Researcher: The target is an EF-hand domain-containing protein from Pentapetalae.

Target sequence: MPIYEHNKVIIDQPLSEEQLKGIFKKHDKNGDGRLSRKELKKAFEELGAWIPDWRAWRGLSNADANGDGFISEEEMNSLVLYAMRFGYTVK

Starting minibinder sequence: SPELEFYITLVVRLNEAIDIADDVIEFSQRMVAEGREPRLHRLLIRINRIIKRTLQMMVRMGNRRIRELREEIARNQ

Backbone model:
Amino acid sequence: MPIYEHNKVIIDQPLSEEQLKGIFKKHDKNGDGRLSRKELKKAFEELGAWIPDWRAWRGLSNADANGDGFISEEEMNSLVLYAMRFGYTVK
Amino acid sequence: SPELEFYITLVVRLNEAIDIADDVIEFSQRMVAEGREPRLHRLLIRINRIIKRTLQMMVRMGNRRIRELREEIARNQ
Repeated sequence: MPIYEHNKVIIDQPLSEEQLKGIFKKHDKNGDGRLSRKELKKAFEELGAWIPDWRAWRGLSNADANGDGFISEEEMNSLVLYAMRFGYTVK
Repeated sequence: SPELEFYITLVVRLNEAIDIADDVIEFSQRMVAEGREPRLHRLLIRINRIIKRTLQMMVRMGNRRIRELREEIARNQ
């Protein structure tokens, strides 16, 4: 049972900024603070994206300011803001 | 509620489709700015703006249905 009793927690609640950031950071396999396109694809697969590879490519395009093909720690907030557009939820 | 889950998933999919339309618009805007087939890309921008507007209307309808279902569930608890 969640701490509060309003039923938004289970199905109706989009993932928070912190929850999304946690999911992305979990997929940083070597812990170097950077996410590759492949790691982003895995994160979007976990989120239930329709086409995870497309979502990963678009997330990279929106957040990779220096164009090096990776999401740095500094770019993580931009990636999270991009992902929040879609309303992914906890399942 | 299976109906609530359906509409939540539908809205997520519609938002994903809107992002695809935005991608086409952004790409075509760059092509116009670079002078690369500008007549074609201005047409693509127009078409995708119409598609995006239609999808956004469908999102609003889906969110209304989600709200109605949430209120119904709350009343029945």

Modeller: All structures and effects on binding here are computed predictions, not measurements.

Researcher: The first round is D19W. What does the binder's aspartate touch, and how does the change fare?

Modeller: Asp19, on helix 1, forms salt bridges with target Arg55, Arg58 and Arg85, hydrogen-bonds to Tyr82, and rests against Tyr82 and Phe86. With tryptophan, predicted affinity is far lower, and no reliable binding pose emerges. A bulky neutral ring probably cannot replace a carboxylate among these arginines. The starting design remains the parent sequence, the one each round builds on.

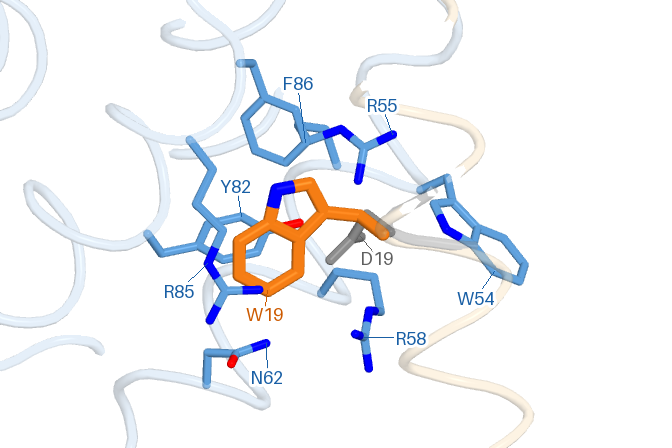
D19W overlaid on the parent pose near target Arg55, Arg58 and Arg85, with the old side chain gray, the new one orange and target residues blue. Only one of the repeated predictions is pictured each time, with dashes for its possible hydrogen bonds; a bond that most other predictions lack is treated as absent in the text.

Researcher: What about R70K, on helix 2?

Modeller: Binder Arg70 lies against target Asp12, making a salt bridge and a hydrogen bond to its backbone. Lysine ranks about the same and is not adopted. It keeps only the backbone bond, suggesting that the salt bridge adds little.

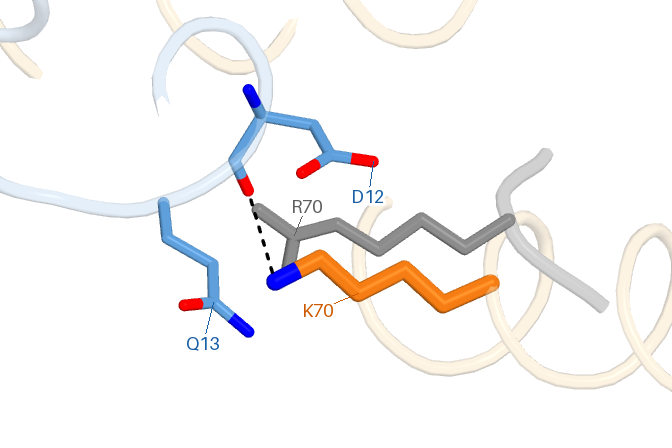
R70K beside target Asp12 and Gln13.

Researcher: And E16R, back on helix 1?

Modeller: Binder Glu16 hydrogen-bonds to the target's Trp50 backbone and to Tyr88, nestling among Trp50, Arg55, Phe86 and Tyr88. The arginine variant is a far poorer predicted binder and cannot be placed with confidence. Arginine likely fails to accept those hydrogen bonds, and it brings positive charge near Arg55.

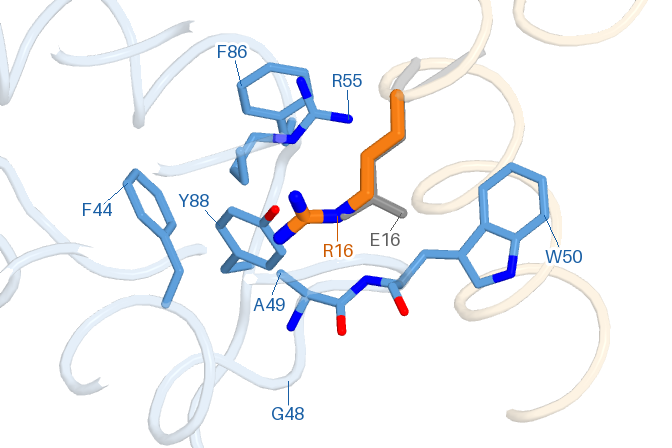
E16R overlaid on the parent pose, with target Trp50, Arg55 and Tyr88.

Researcher: How does E16T compare at that same site?

Modeller: Predicted affinity decreases sharply again, with no dependable pose. Threonine is neutral, so charge reversal cannot be the whole problem. The site seems to need glutamate's reach, its charge, or both.

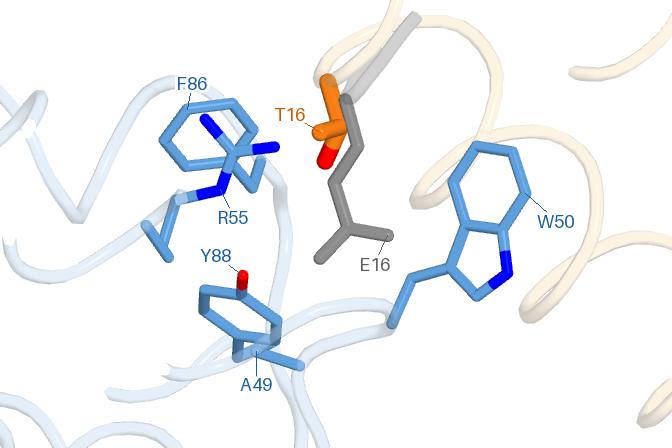
E16T superimposed on the parent pose, near target Trp50, Phe86 and Tyr88.

Researcher: What does Q77S do?

Modeller: Gln77, in the loop that ends the binder, has no persistent target contact. Serine is predicted to be tolerated, with no gain, and the parent sequence stays. It makes no lasting contact either, which probably explains the indifference.

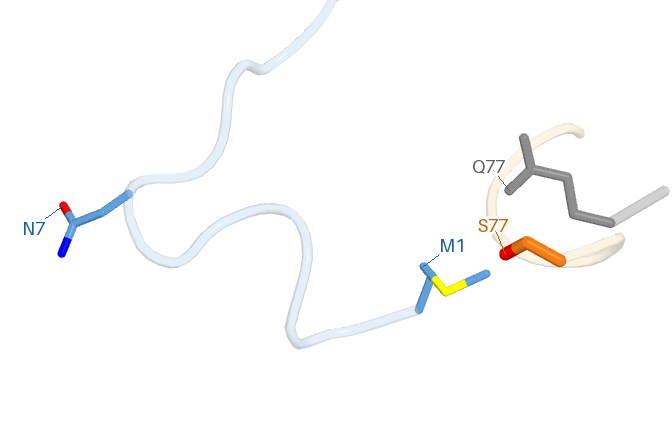
Q77S with target Met1 and Asn7.

Researcher: Suppose V12M, E16D and Q77D come together.

Modeller: Binder Val12 sits against target Gly87 and Tyr88, Glu16 bonds to Trp50 and Tyr88, and Gln77 is free. The combination ranks far lower and yields no trustworthy pose. Aspartate keeps the charge but may be too short for Glu16's hydrogen bonds, although its effect cannot be separated from the others.

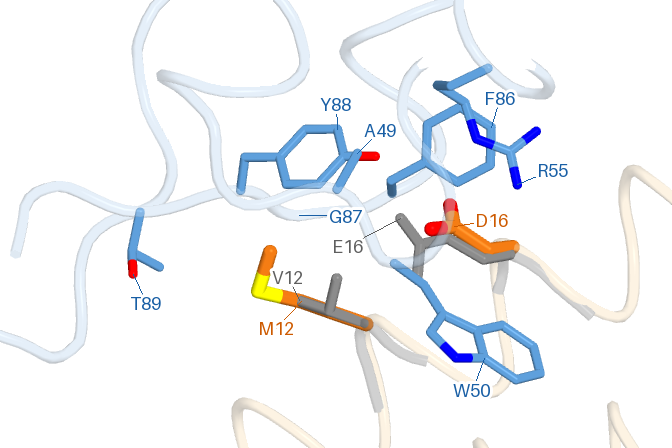
E16D and V12M overlaid on the parent pose, with target Trp50, Gly87 and Tyr88.

Researcher: What of E16V with D23Y?

Modeller: Besides Glu16 in its aromatic surroundings, this changes binder Asp23, which touches target Trp54 and forms a salt bridge with Arg58. Predicted affinity is much lower, and the binder's placement is uncertain. Losing Glu16 could account for that, so tyrosine's own effect is unknown.

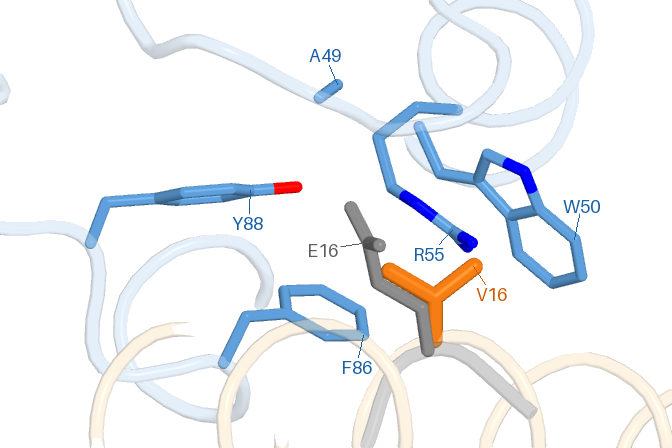
E16V set on the parent pose beside target Trp50, Arg55 and Tyr88.

Researcher: And I8L?

Modeller: Binder Ile8, on helix 1, leans on target Asp12. Predicted affinity is essentially unchanged, so isoleucine stays. Leucine touches the same residue, and binder Asp19 gains some packing against target Arg55. Either hydrophobic isomer appears adequate.

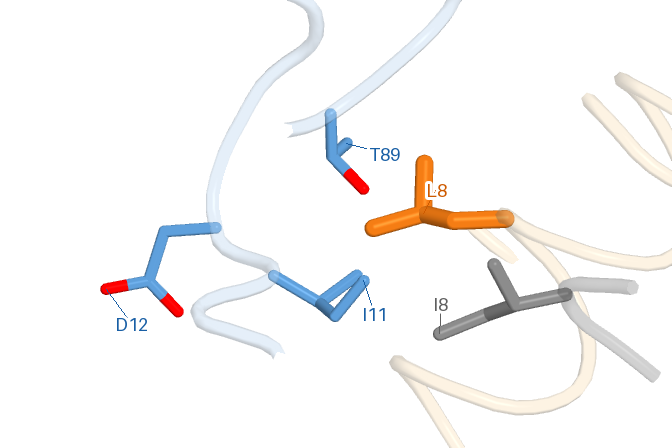
I8L near target Ile11, Asp12 and Thr89.

Researcher: How do L4Y, E16L and R70L fare together?

Modeller: Binder Leu4, early in helix 1, and Arg70 both contact target Asp12, while Glu16 reaches Trp50 and Tyr88. This is a much poorer predicted binder, with no convincing pose. Leucine cannot make glutamate's side-chain hydrogen bonds, a plausible cause given the other Glu16 replacements, though it is not isolated here.

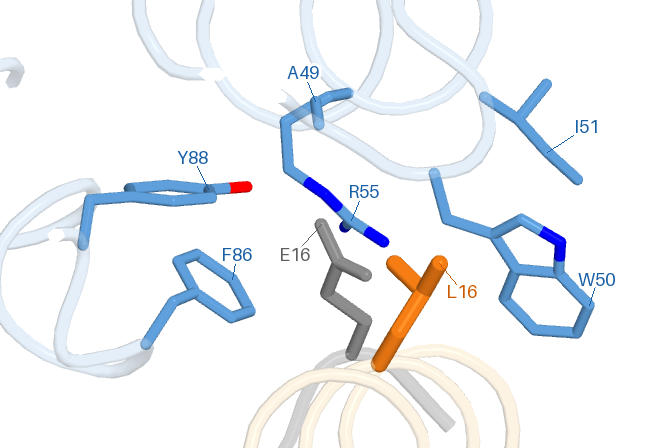
E16L overlaid on the parent pose among target Trp50, Ile51, Arg55 and Tyr88.

Researcher: What if L4Y is paired with R13L?

Modeller: Leu4 touches target Asp12, and binder Arg13 lies against target Trp50 while hydrogen-bonding to the Gly48 backbone. Predicted affinity decreases greatly, and the new contacts cannot be read reliably. Leucine's side chain cannot donate that hydrogen bond, but this round alone cannot say which mutation is responsible.

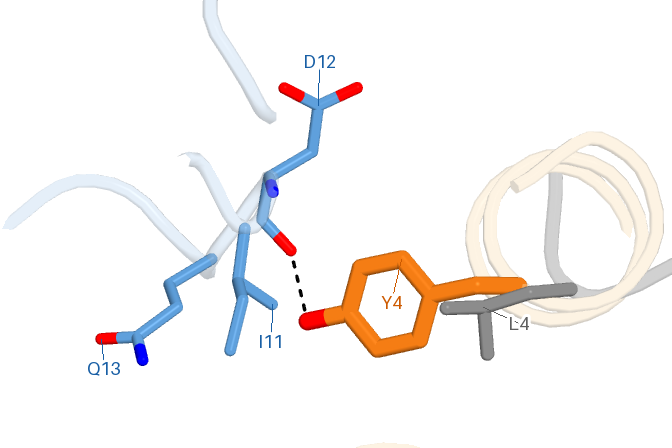
L4Y with target Ile11, Asp12 and Gln13.

Researcher: Next come R13K, E16K and D23S.

Modeller: On the target, the original residues engage Gly48 and Trp50, the site around Tyr88, and Trp54 and Arg58, respectively. The variant ranks far lower, without a credible pose. Removing two acids and adding a positive charge probably suits this arginine-rich surface badly. The parent sequence is still the starting one.

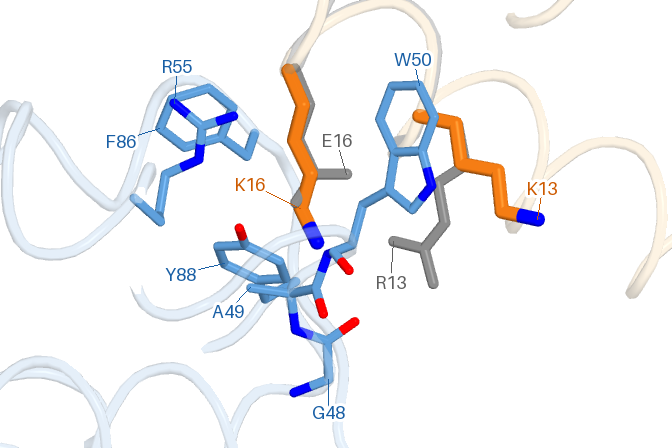
E16K and R13K superimposed on the parent pose, with target Gly48, Trp50 and Arg55.

Researcher: What happens with L4Y, E5V and D23Q?

Modeller: Binder Leu4 contacts target Asp12, Glu5 contacts Ile11, and Asp23 meets Trp54 and pairs with Arg58. Predicted affinity increases, and this becomes the parent sequence.

Tyr4 keeps the Asp12 contact and hydrogen-bonds to its backbone, while binder Arg70 loses its own bond there. Val5 has no stable contact. Gln23 gives up the salt bridge but lies along target Trp54, Trp57 and Arg58, and binder Asp19 adds packing against Arg55. The new bond or the broader packing may help, but no single mutation can be credited. Since Tyr4 is accommodated here, R13L looks the likelier culprit in the earlier pair.

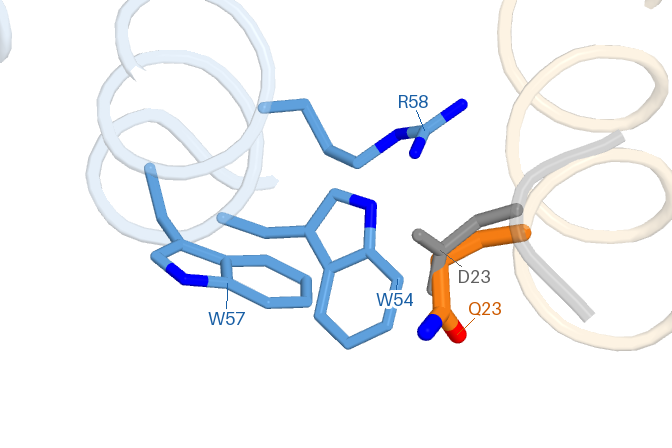
D23Q beside target Trp54, Trp57 and Arg58.

Researcher: From that parent sequence, what does V12Q do?

Modeller: Binder Val12 rests on the target loop at Gly87 and Tyr88. Glutamine is predicted to be damaging. It touches Gly87 and hydrogen-bonds to its backbone, but both it and binder Glu16 lose packing against Tyr88. The added bond apparently does not repay the loss of that fit.

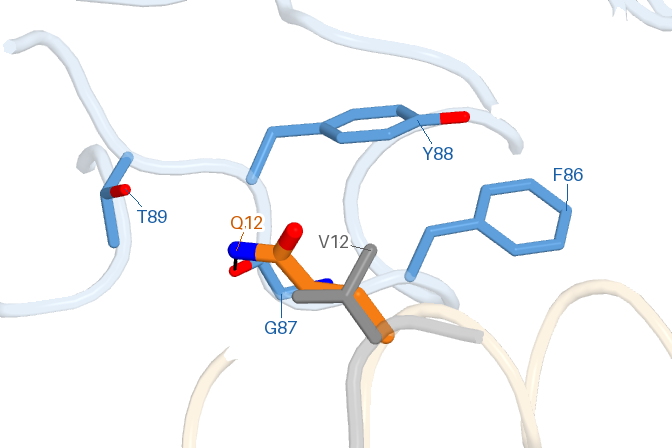
V12Q near target Phe86, Gly87 and Tyr88.

Researcher: And Q23V?

Modeller: Binder Gln23 contacts target Trp54, Trp57 and Arg58. Valine ranks about level and is not carried forward. It touches the same residues, so the amide seems dispensable.

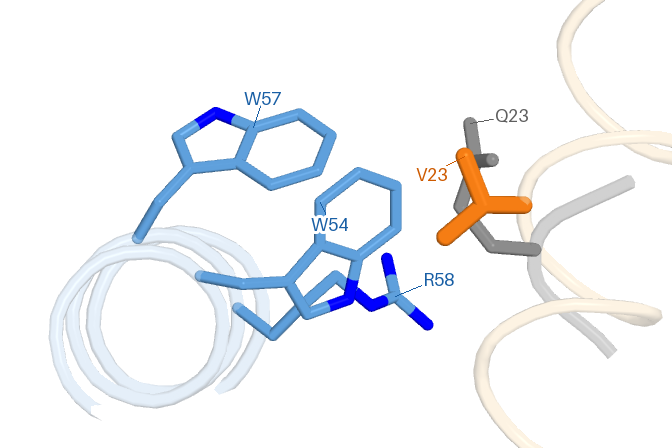
Q23V with target Trp54, Trp57 and Arg58.

Researcher: How about R13D, E26R and Q77S?

Modeller: Binder Arg13 engages target Gly48 and Trp50, Glu26 forms a salt bridge with Arg58, and Gln77 touches Lys8 in this parent sequence. Predicted affinity is far lower. The binder adopts a different pose, where Asp13 hydrogen-bonds to target Trp54 and pairs with Arg55, while Arg26 and Ser77 hold no steady contact. Either charge reversal could be disrupting the original arrangement.

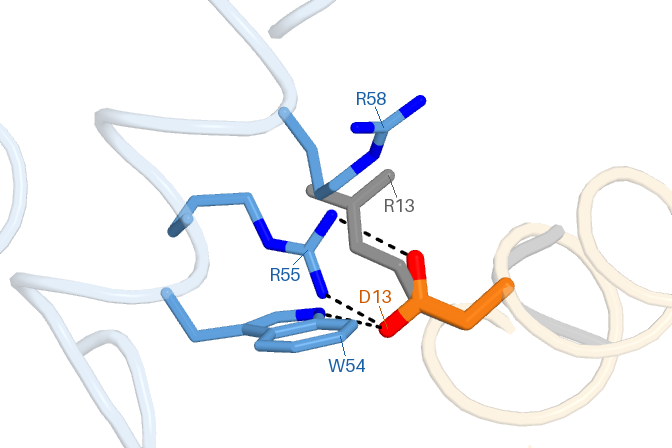
R13D near target Trp54, Arg55 and Arg58, with the parent binder overlaid on the new pose.

Researcher: What about V12M with R70A?

Modeller: Val12 contacts target Gly87 and Tyr88, whereas binder Arg70 now only grazes Asp12. The pair ranks lower. Met12 touches Tyr88 but not Gly87, Ala70 has no regular partner, and binder Glu16 again loses its Tyr88 packing. The resemblance to V12Q suggests that longer side chains fit poorly here, though R70A may contribute.

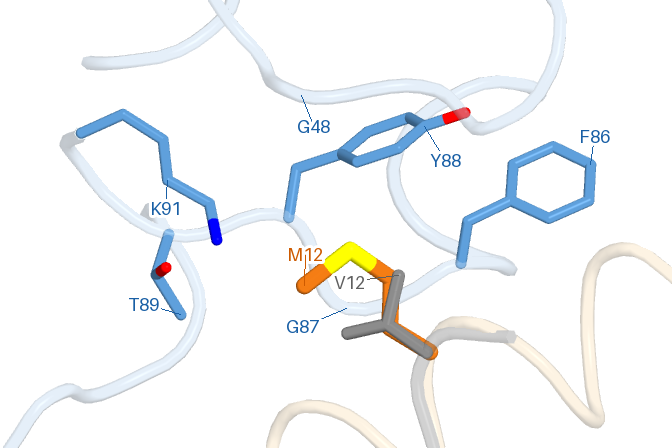
V12M beside target Gly87, Tyr88 and Thr89.

Researcher: And R13D with D22F?

Modeller: Arg13 holds target Gly48 and Trp50, while binder Asp22 just brushes Arg58. These mutations are predicted to be very damaging. The pose shifts, Asp13 again bonds to target Trp54 and Arg55, and Phe22 finds no lasting contact. R13D is common to both shifted variants, making it the likely cause, although it never appears alone.

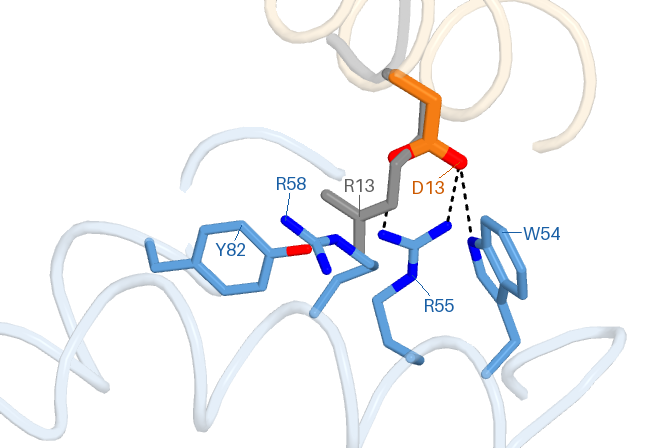
R13D with target Trp54, Arg55 and Tyr82, the parent binder superimposed on the new pose.

Researcher: What does I20M do?

Modeller: Binder Ile20, on helix 1, sits against target Trp54. Methionine gives a better predicted binder and joins the parent sequence. It touches target Trp50 as well as Trp54, so its longer, flexible side chain probably fits these aromatic rings more closely.

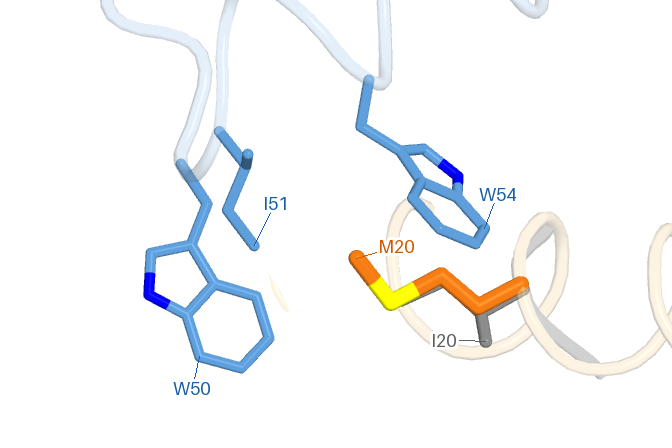
I20M among target Trp50, Ile51 and Trp54.

Researcher: And V5E with Q23A?

Modeller: Binder Val5 has no consistent contact, and Gln23 lies along target Trp54, Trp57 and Arg58. Predicted affinity is higher, and both mutations are kept. Glu5, the starting residue restored, only skims target Lys91, while Ala23 touches just Arg58. These contacts do not explain the gain. Alanine's preference for helices or glutamate's attraction to lysine might contribute.

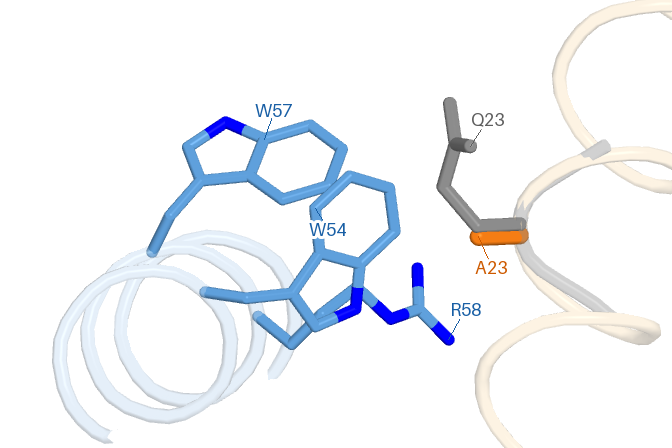
Q23A beside target Trp54, Trp57 and Arg58.

Researcher: Which design ranks highest overall?

Modeller: That one, which differs from the start by L4Y, I20M and D23A. Its predicted affinity is far higher than the starting design's, and its interface is modelled with confidence.

Its sequence is: SPEYEFYITLVVRLNEAIDMADAVIEFSQRMVAEGREPRLHRLLIRINRIIKRTLQMMVRMGNRRIRELREEIARNQ

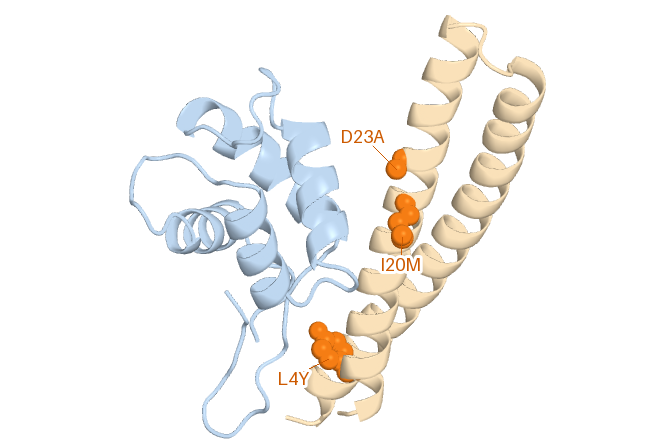
The whole final complex, with the target pale blue, the binder pale orange and side chains that differ from the start as orange spheres.

Researcher: So what does this target want from a binder?

Modeller: The predictions favor a helix with an acidic center: Glu16 bonding to target Trp50 and Tyr88, and Asp19 facing Arg55, Arg58, Arg85 and Tyr82. Around these they favor a compact hydrophobic Val12 against target Gly87 and Tyr88, Arg13 reaching Gly48 and Trp50, and a flexible hydrophobic Met20 on Trp54, although its Trp50 contact does not persist in the final model. Binder Asn15 also bonds to the backbone of target Arg85 and Phe86, and Glu26 pairs with Arg58, but neither is varied alone.

The edges look more permissive. Binder Tyr4 bonds to the target's Asp12 backbone and joins binder Arg70 and Ile73 against target Ile11. Position 23 needs neither charge nor bulk, and conservative changes at binder positions 8, 70 and 77 are predicted to be tolerated. The predictions argue against replacing Glu16, putting a bulky neutral residue at 19 or lengthening the side chain at 12, and, on the evidence of combined mutations only, against giving up Arg13.